# Study guide: a two-helix minibinder on a transglutaminase-like domain

The target is a transglutaminase-like domain-containing protein from the Parcubacteria group, and the sequence shown may be one domain of a longer protein. The binder is a minibinder of 87 residues.

Target sequence: MPTYPLLPADTWTAQVNPPSLSIHPKKVQTFIRRLLTPVQVQAWLHSLEYNPKDTMHTLPTILRRGRAHCLEAALSAATILEYHGYSPLILDLKSTDRLDHTLFVYQHRGCFGTVGISRDIGLAGRKPVYKNLHALAMSYAAPYIDAEACLTKYGVFDLRRTGVNWRASAKNVWAIEKAIDRVLHRPLRLSRNYIHRWRKKFIAFRREHPTGQPTYFPHQQNWI

Starting binder sequence: SEERREELRKEFFEDILDLFEQFIFQVEYLVEEFLEALRFSKSAGKDGSSVENAVRFFFDDIEYTTEMFLEDVVFAIKEYLKELRKA

The predicted pose of the binder on its target:
Amino acid sequence: MPTYPLLPADTWTAQVNPPSLSIHPKKVQTFIRRLLTPVQVQAWLHSLEYNPKDTMHTLPTILRRGRAHCLEAALSAATILEYHGYSPLILDLKSTDRLDHTLFVYQHRGCFGTVGISRDIGLAGRKPVYKNLHALAMSYAAPYIDAEACLTKYGVFDLRRTGVNWRASAKNVWAIEKAIDRVLHRPLRLSRNYIHRWRKKFIAFRREHPTGQPTYFPHQQNWI
Amino acid sequence: SEERREELRKEFFEDILDLFEQFIFQVEYLVEEFLEALRFSKSAGKDGSSVENAVRFFFDDIEYTTEMFLEDVVFAIKEYLKELRKA
């Protein structure tokens, strides 16, 4: 099903034309050639330490340092998978606390999936089992709810529309955040009862487990 | 134990009501997307096959959303039964 009016319908199936691999150092080129699929990239991302610092690194720096936050991971996934036929698209999830969560988003056999990382395992990637983008975004709604936050809207950004070197820049690519904020976002409608239910579960869980990962979510078989 | 069972029944009822309310919001979203697809088809001067595709996609999405709702209800029932055994 096409995604009205976020992106043209053929965005997900159009042939991609990344620049020559020669723009990357040899070690990065070898790495890109070895990671062929979203599942392989997700496994690599899980091996990284989470980056708590306010940086905006690209793939070469992330490989050297072994750490990434959610957007840095999404940029790395997009850079790698563009060479394997995936359009370099980012799913952006906005919340009431104005913190973004971002993931690489792709389509496989007509269904949408993601690749990415977070401090919270429930906010990492998804198998391509979601029939539309709204359903994919909704799969993050419950895991995102804590004592104060909830998701409010989602959008998709095409990295090819930015003027910065998101693939290989040695410098922080700060402009990407602003570019993502400017795309059309569609609302996620969460009822007050839905938010209250999950928030109550979170508060109860945190009382018994101050630092653990919540375990009470449905559909965890779809998490990667 | 009897107080715990009453708490579980209330919580289960609230969970079921929440699932219905959220399902309604999902349907509202799908109706809005359908109406936008119809407006886009008319603006672009598209023929009847574009309208037929929009209708088919809408029904496919309703079916999918209903299936996910039913899976959520089954999950809620199973969790309630697990907690009831502990009480």

The site on the target combines a helix carrying His134 and Met138, a second helix carrying Asn193, Tyr194 and Arg197, and the loops around them, notably Tyr130 to Asn132, Arg186 to Ser191 and Tyr216 to His219. It is rich in arginine, with polar groups and a few greasy patches between. Two binder helices cover it: helix 1 lies along the arginines and His134, while helix 2 reaches the loops near Lys131 and Pro218.

Every structure and every binding outcome below is computed; none has been measured. Each variant is compared with the best design so far, which at first is the starting binder.

1. Q: In the binder's helix 1, Gln26 becomes asparagine (Q26N). Does the edit help or hurt?
A: Q26N is predicted to be strongly beneficial, and it is carried forward. The binder's Gln26 only grazes the target's His134 and Met138, whereas Asn26 sits firmly against His134. Probably the shorter side chain, with the same amide group, fits closer there. Elsewhere, binder Tyr29 gains contact with target Pro187, and binder Tyr64 gains contact with Ala135 and a hydrogen bond to the backbone of Lys131. The salt bridge from binder Glu28 to target Arg189 is lost.

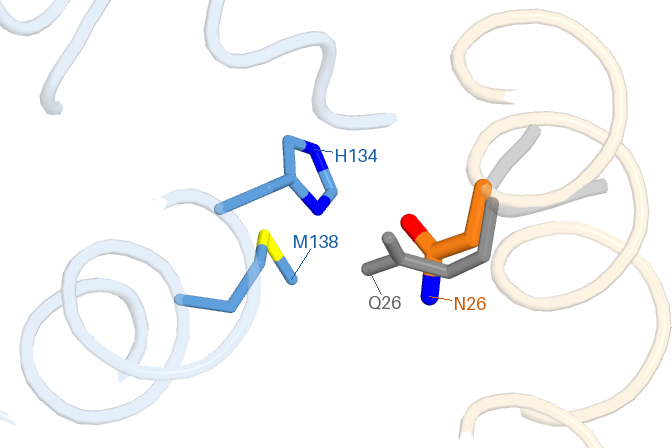
Close-up of Q26N, with the old side chain in gray, the new one in orange and the target's His134 and Met138 in blue. Throughout, dashed lines are the polar contacts of just the one model drawn; the text goes by what most predictions agree on, which may be fewer bonds.

2. Q: Two edits fall in helix 1 and one in helix 2: D15K + Q22I + M68F. What is the combined effect?
A: Together they are predicted to be severely damaging, so the best design so far stays. The model no longer places the binder reliably. Before the change, binder Asp15 forms a salt bridge with target Arg197, Gln22 hydrogen-bonds to the backbone of Arg189 and Ser191, and Met68 touches Ala135. A lysine at 15 would probably repel Arg197, but the three edits cannot be separated.

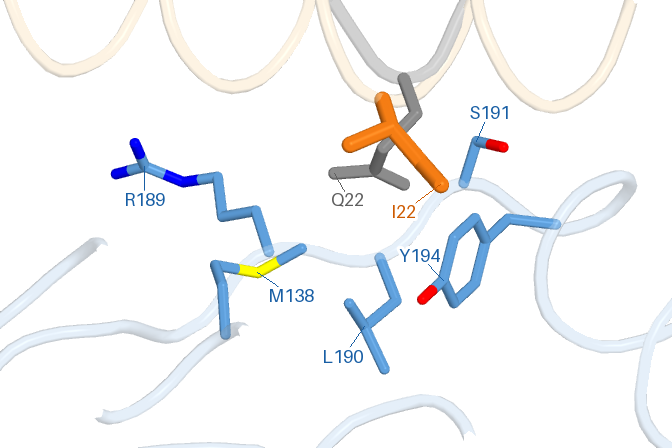
Close-up of Q22I, laid onto the earlier design's pose, with the target's Met138, Arg189, Leu190, Ser191 and Tyr194.

3. Q: What follows when helix 1's Tyr29 is replaced by lysine (Y29K)?
A: This variant is predicted to bind far more weakly and is set aside. Tyr29 of the binder lies against the target's His134, Tyr154, Arg186 and Pro187, and hydrogen-bonds to Tyr154. With lysine, no dependable pose emerges. The likely reason is the loss of the aromatic ring that fills this spot.

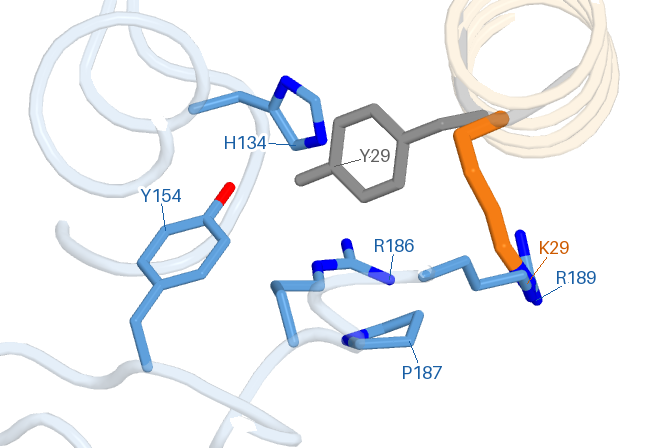
Close-up of Y29K, laid onto the earlier design's pose, with the target's His134, Tyr154, Arg186, Pro187 and Arg189.

4. Q: One edit in helix 1 joins two in helix 2: L19I + D61K + F75M. Is the set tolerated?
A: It is not: the set is expected to reduce affinity greatly, and the best design so far is unchanged. In that design, binder Asp61 hydrogen-bonds to target Asn132, Phe75 covers Phe217 and Pro218, and Leu19 makes only slight contact with Arg197. The variant has no trustworthy pose. Swapping the flat ring of Phe75 for a flexible methionine may cost contact with the greasy loop, though any of the three edits could be responsible.

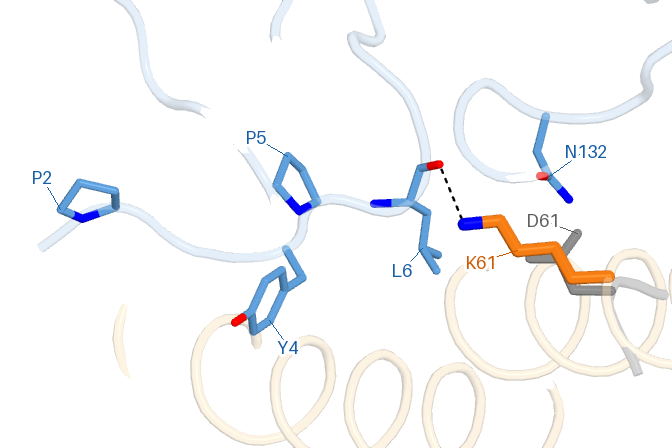
Close-up of D61K, with the target's Pro2, Tyr4, Pro5, Leu6 and Asn132.

5. Q: Ser43, listed with helix 1, becomes lysine (S43K). How does the variant fare?
A: S43K is predicted to be neutral, and it is not carried forward. Neither the binder's serine nor its replacement holds a lasting contact with the target. A residue this far from the partner probably has little influence on binding.

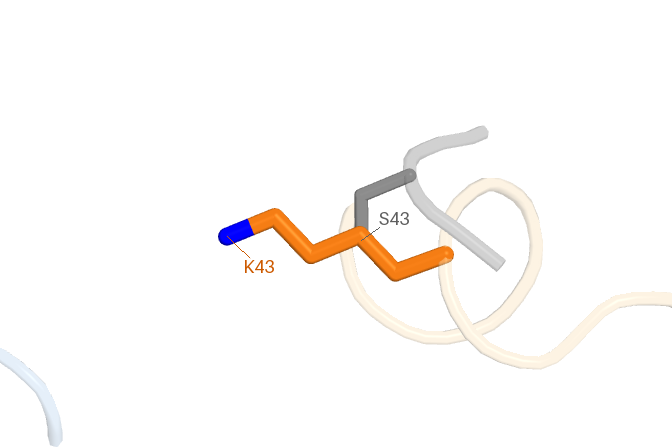
Close-up of S43K, where no target residue is close enough to be drawn.

6. Q: Position 26 in helix 1 is tried again, now going from asparagine to leucine (N26L). Which way does the prediction go?
A: Sharply downward: N26L is predicted to be highly deleterious, and Asn26 is kept. The binder's asparagine rests against target His134, while the leucine variant yields no reliable placement. Leucine is nonpolar, which probably suits the neighborhood of His134 less well than an amide does.

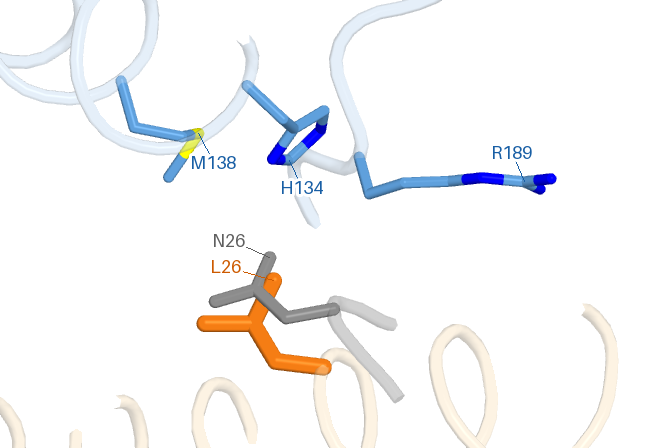
Close-up of N26L, with the target's His134, Met138 and Arg189.

7. Q: Helix 1 takes two edits and helix 2 one: D15N + D18W + F75R. What does the model expect?
A: The combination is expected to hurt badly and is dropped. Beforehand, binder Asp15 pairs with target Arg197, Asp18 touches Asn193 and Arg197, and Phe75 covers Phe217 and Pro218. Afterward the pose is too uncertain to read. Asparagine has no charge with which to keep the salt bridge, a plausible contributor, but the effects of the three edits remain tangled.

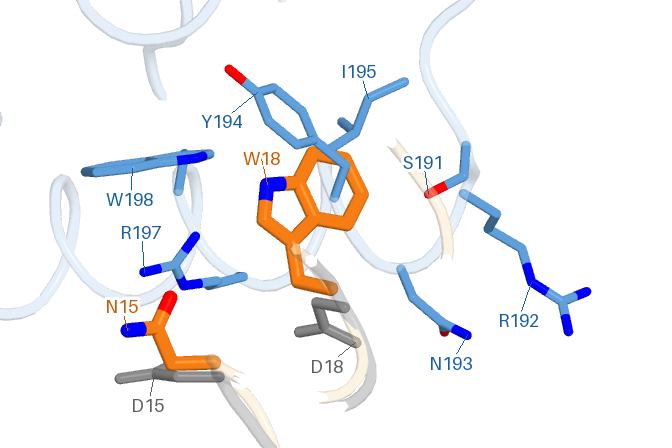
Close-up of D18W and D15N, laid onto the earlier design's pose, with target residues from Ser191 to Tyr194 and Arg197 among those drawn.

8. Q: In helix 2, Tyr64 becomes histidine (Y64H). Does the smaller ring serve as well?
A: Y64H is predicted to bind much more tightly, and it becomes part of the best design so far. Binder His64 keeps the contacts with target Tyr130 and Lys131 and the hydrogen bond to the Lys131 backbone, giving up only Ala135. Nearby, binder Met68 moves from Ala135 to His219, and Glu71 gains a hydrogen bond to His219. Contact between binder Glu33 and target Tyr4 disappears. The smaller ring may leave room for the new contacts at His219.

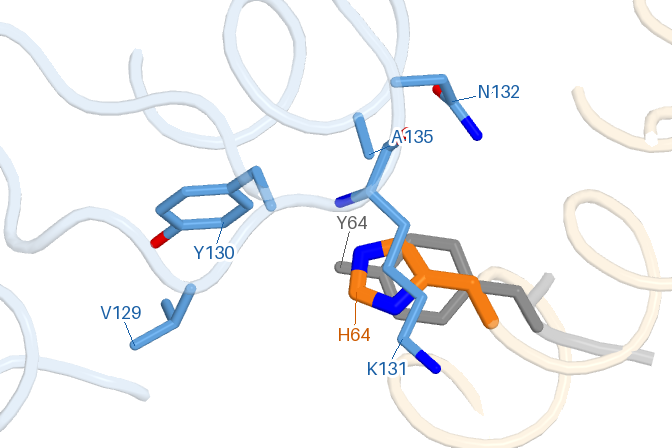
Close-up of Y64H, with the target's Val129, Tyr130, Lys131, Asn132 and Ala135.

9. Q: Three helix 1 edits arrive together: E21Q + F25V + Y29F. What is their net effect?
A: The trio is predicted to be tolerated, with no real change, so the best design so far stands. Binder Gln21 retains both the contact with target Ser191 and the hydrogen bond to Asn193. Val25 touches only Arg189, where Phe25 also reached Leu190 and Ser191. Phe29 loses the hydrogen bond to Tyr154 but keeps all of tyrosine's other contacts, which suggests that the ring matters more than the hydroxyl. Binder Leu19 also gains contact with Arg197.

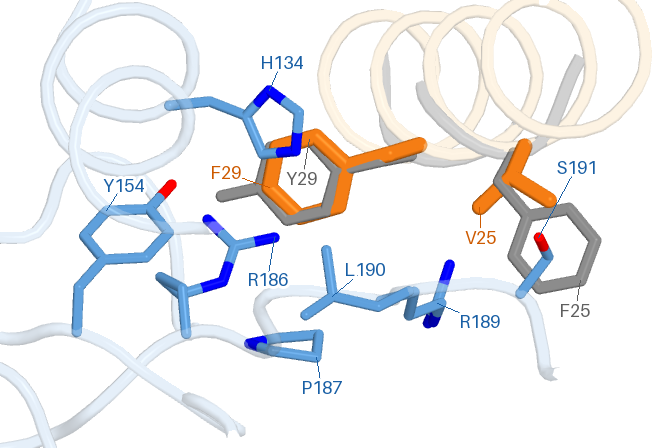
Close-up of Y29F and F25V, with the target's His134, Tyr154, Arg186, Pro187, Arg189, Leu190 and Ser191.

10. Q: Ala76 in helix 2 becomes aspartate (A76D). Does a new negative charge pay off?
A: The effect is predicted to be neutral, and alanine is retained. The binder's Ala76 has no lasting contact, whereas Asp76 forms a salt bridge with target Arg197. That arginine already pairs with binder Asp15, so a second acid may add little. Contact between binder Phe57 and target Met1 is lost.

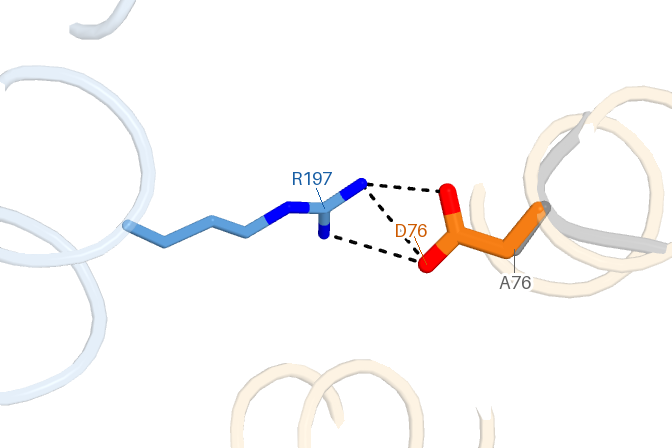
Close-up of A76D, with the target's Arg197.

11. Q: Also in helix 2, Phe57 is changed to histidine (F57H). How much does this matter?
A: Very little: F57H is predicted to be tolerated, without a gain that would carry it forward. Binder Phe57 touches target Met1 and Tyr4, and His57 holds neither. These contacts near the start of the target chain therefore seem to contribute little.

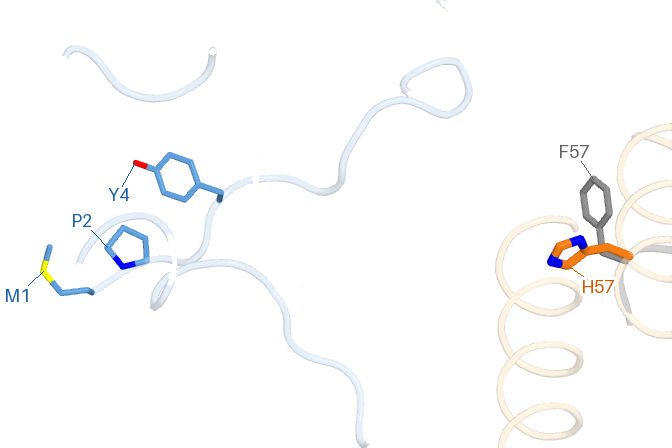
Close-up of F57H, with the target's Met1, Pro2 and Tyr4.

12. Q: Ala37 in helix 1 is replaced by proline (A37P). Can the position take it?
A: By the prediction it can, since affinity is expected to stay about the same; the best design so far is kept. The alanine's contact with target Tyr4 vanishes, as does that of binder Phe57 with Met1. Again, contacts at this end of the target look dispensable.

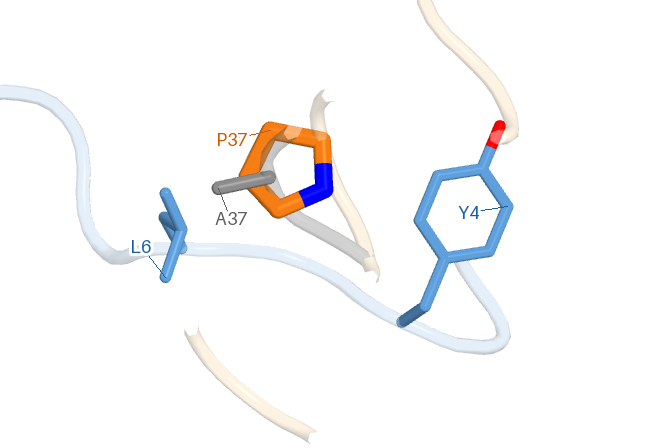
Close-up of A37P, with the target's Tyr4 and Leu6.

13. Q: The same alanine is now changed to methionine (A37M). Is the result alike?
A: No, A37M is predicted to be severely damaging and is rejected. Yet its contact losses match those of the proline variant: binder residue 37 leaves target Tyr4, and Phe57 leaves Met1. Binder Asp18 even gains a salt bridge with Arg197. The contacts do not explain this drop.

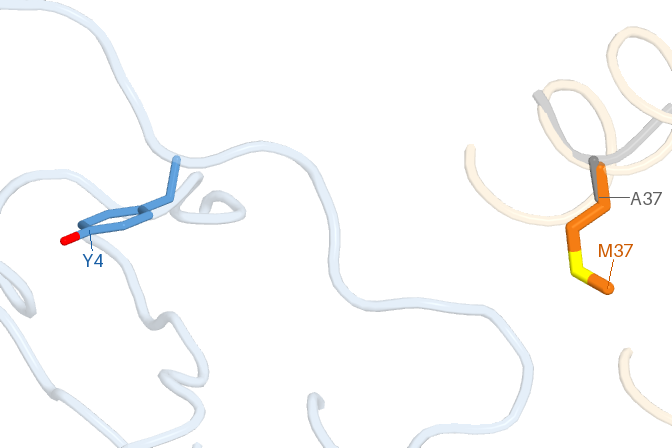
Close-up of A37M, with the target's Tyr4.

14. Q: Three acidic residues are altered, two in helix 1 and one in helix 2: E21A + E33D + D72N. What happens?
A: The variant is predicted to bind far more weakly, leaving the best design so far in place. That design has binder Glu21 against target Ser191 and hydrogen-bonded to Asn193, Glu33 in a salt bridge with Arg186, and Asp72 hydrogen-bonded to His219. None of these can be traced in the variant, whose pose is unreliable. Alanine cannot replace the hydrogen bond of Glu21, one possible cause among three edits.

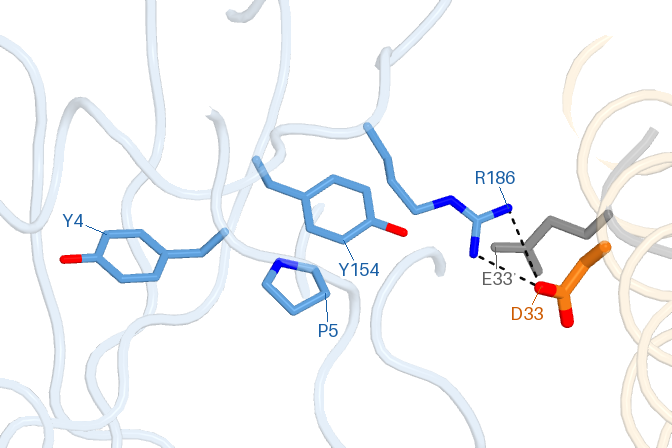
Close-up of E33D, with the target's Tyr4, Pro5, Tyr154 and Arg186.

15. Q: Positive charges enter at three places, two in helix 1 and one in helix 2: D15K + L19R + D60K. Where does this lead?
A: It leads to a large predicted loss of affinity, and the edits are discarded. The binder settles in a different pose, in which Lys15 and Arg19 hold no lasting contact and Lys60 touches target Arg192. The salt bridge between binder Asp15 and target Arg197 is gone. Repulsion between the added charges and the arginine-rich site is a likely reason, though no single edit can be blamed.

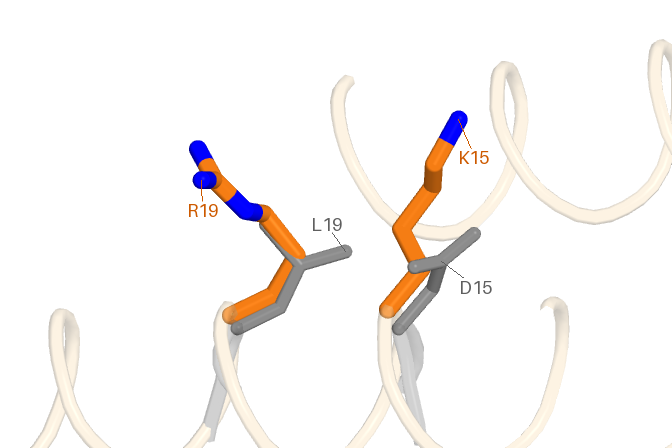
Close-up of D15K and L19R, with the old binder laid onto the new pose and no target residue close enough to be drawn.

16. Q: Glu21 in helix 1 is shortened to aspartate (E21D), keeping its charge. Is that enough?
A: It is not, for E21D is predicted to be strongly deleterious, and glutamate stays. Binder Asp21 keeps the hydrogen bond to target Asn193 but loses contact with Ser191, probably because its side chain is shorter. Binder Asp18 gains contact with Arg197, while Tyr29 loses Arg186 and Phe57 loses Met1.

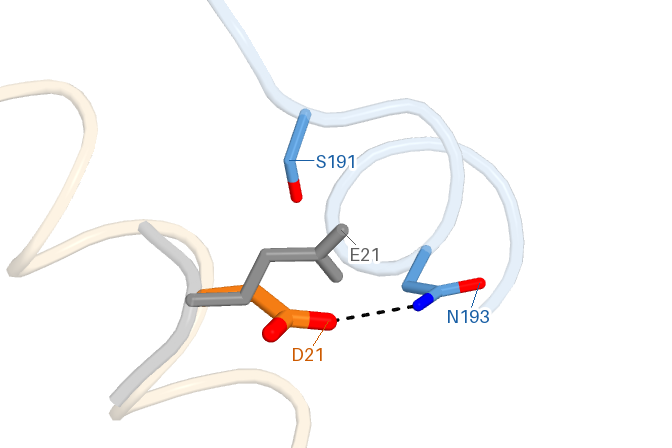
Close-up of E21D, with the target's Ser191 and Asn193.

17. Q: One helix 1 edit and two in helix 2 trim side chains or reshape them: F25L + M68L + V74A. Do they help?
A: Yes, the set is predicted to be advantageous by a clear margin, and all three edits are carried forward. Binder Leu25 touches only target Ser191, where phenylalanine also reached Arg189 and Leu190. Leu68 contacts Tyr130 instead of His219, and position 74 has no lasting contact before or after. The contacts do not account for the gain, nor do they show which edit brings it.

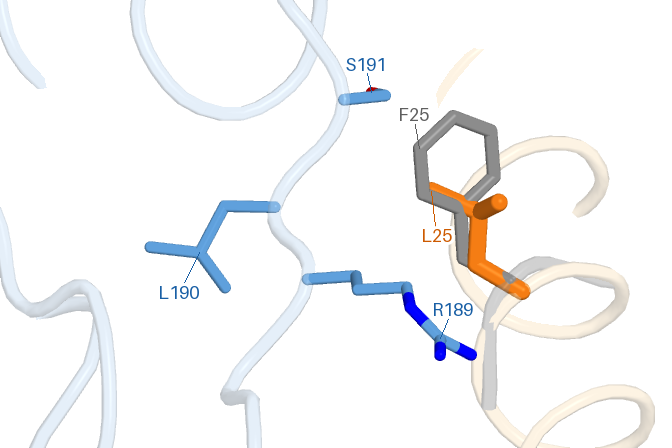
Close-up of F25L, with the target's Arg189, Leu190 and Ser191.

The overall best is this last variant, which carries Q26N + Y64H + F25L + M68L + V74A relative to the start and is predicted to bind much more tightly than the starting binder.

Final binder sequence: SEERREELRKEFFEDILDLFEQFILNVEYLVEEFLEALRFSKSAGKDGSSVENAVRFFFDDIEHTTELFLEDVAFAIKEYLKELRKA

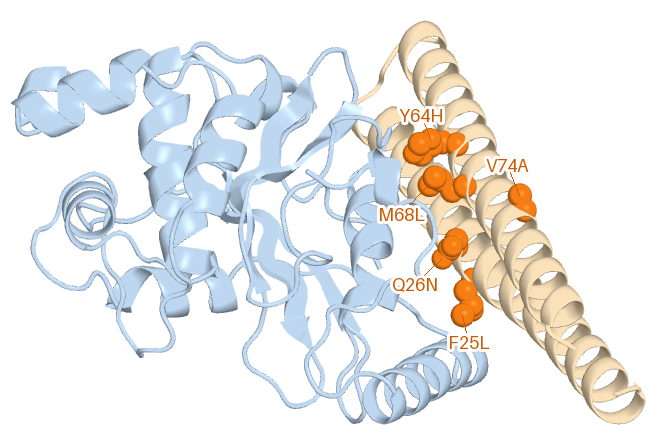
The whole final complex, with the target in pale blue, the binder in pale orange and the side chains that differ from the start as orange spheres.

What does this target want from a binder? The predictions favor acidic side chains facing its arginines: in the final model, Asp15 pairs with Arg197, Glu32 with Arg189 and Glu33 with Arg186. Changes at 15 and 33 appear only in failed combinations, and 32 is never varied, so their separate value is unproven.

Position 21 needs length as well as polarity. Aspartate alone is predicted to fail, while glutamine passes in a neutral combination. Gln22, which bonds to the loop backbone, is best left alone, though its only replacement came in a failed set. Position 26 favors a short amide: asparagine is predicted to beat both glutamine and leucine. Position 29 favors an aromatic ring, since lysine fails and phenylalanine is tolerated in company.

On helix 2, histidine is favored over tyrosine at 64, and Asp61, Glu71 and Asp72 supply hydrogen bonds to Asn132 and His219. Phe75 suits the greasy loop of Tyr216, Phe217 and Pro218; methionine and arginine there appear only in failed sets. Positions 25 and 68 accept leucine in the final combination.

The predictions advise against added positive charge near the arginines, leucine at 26 and methionine at 37. Positions 43, 57 and 76 look freer, as single edits there change little.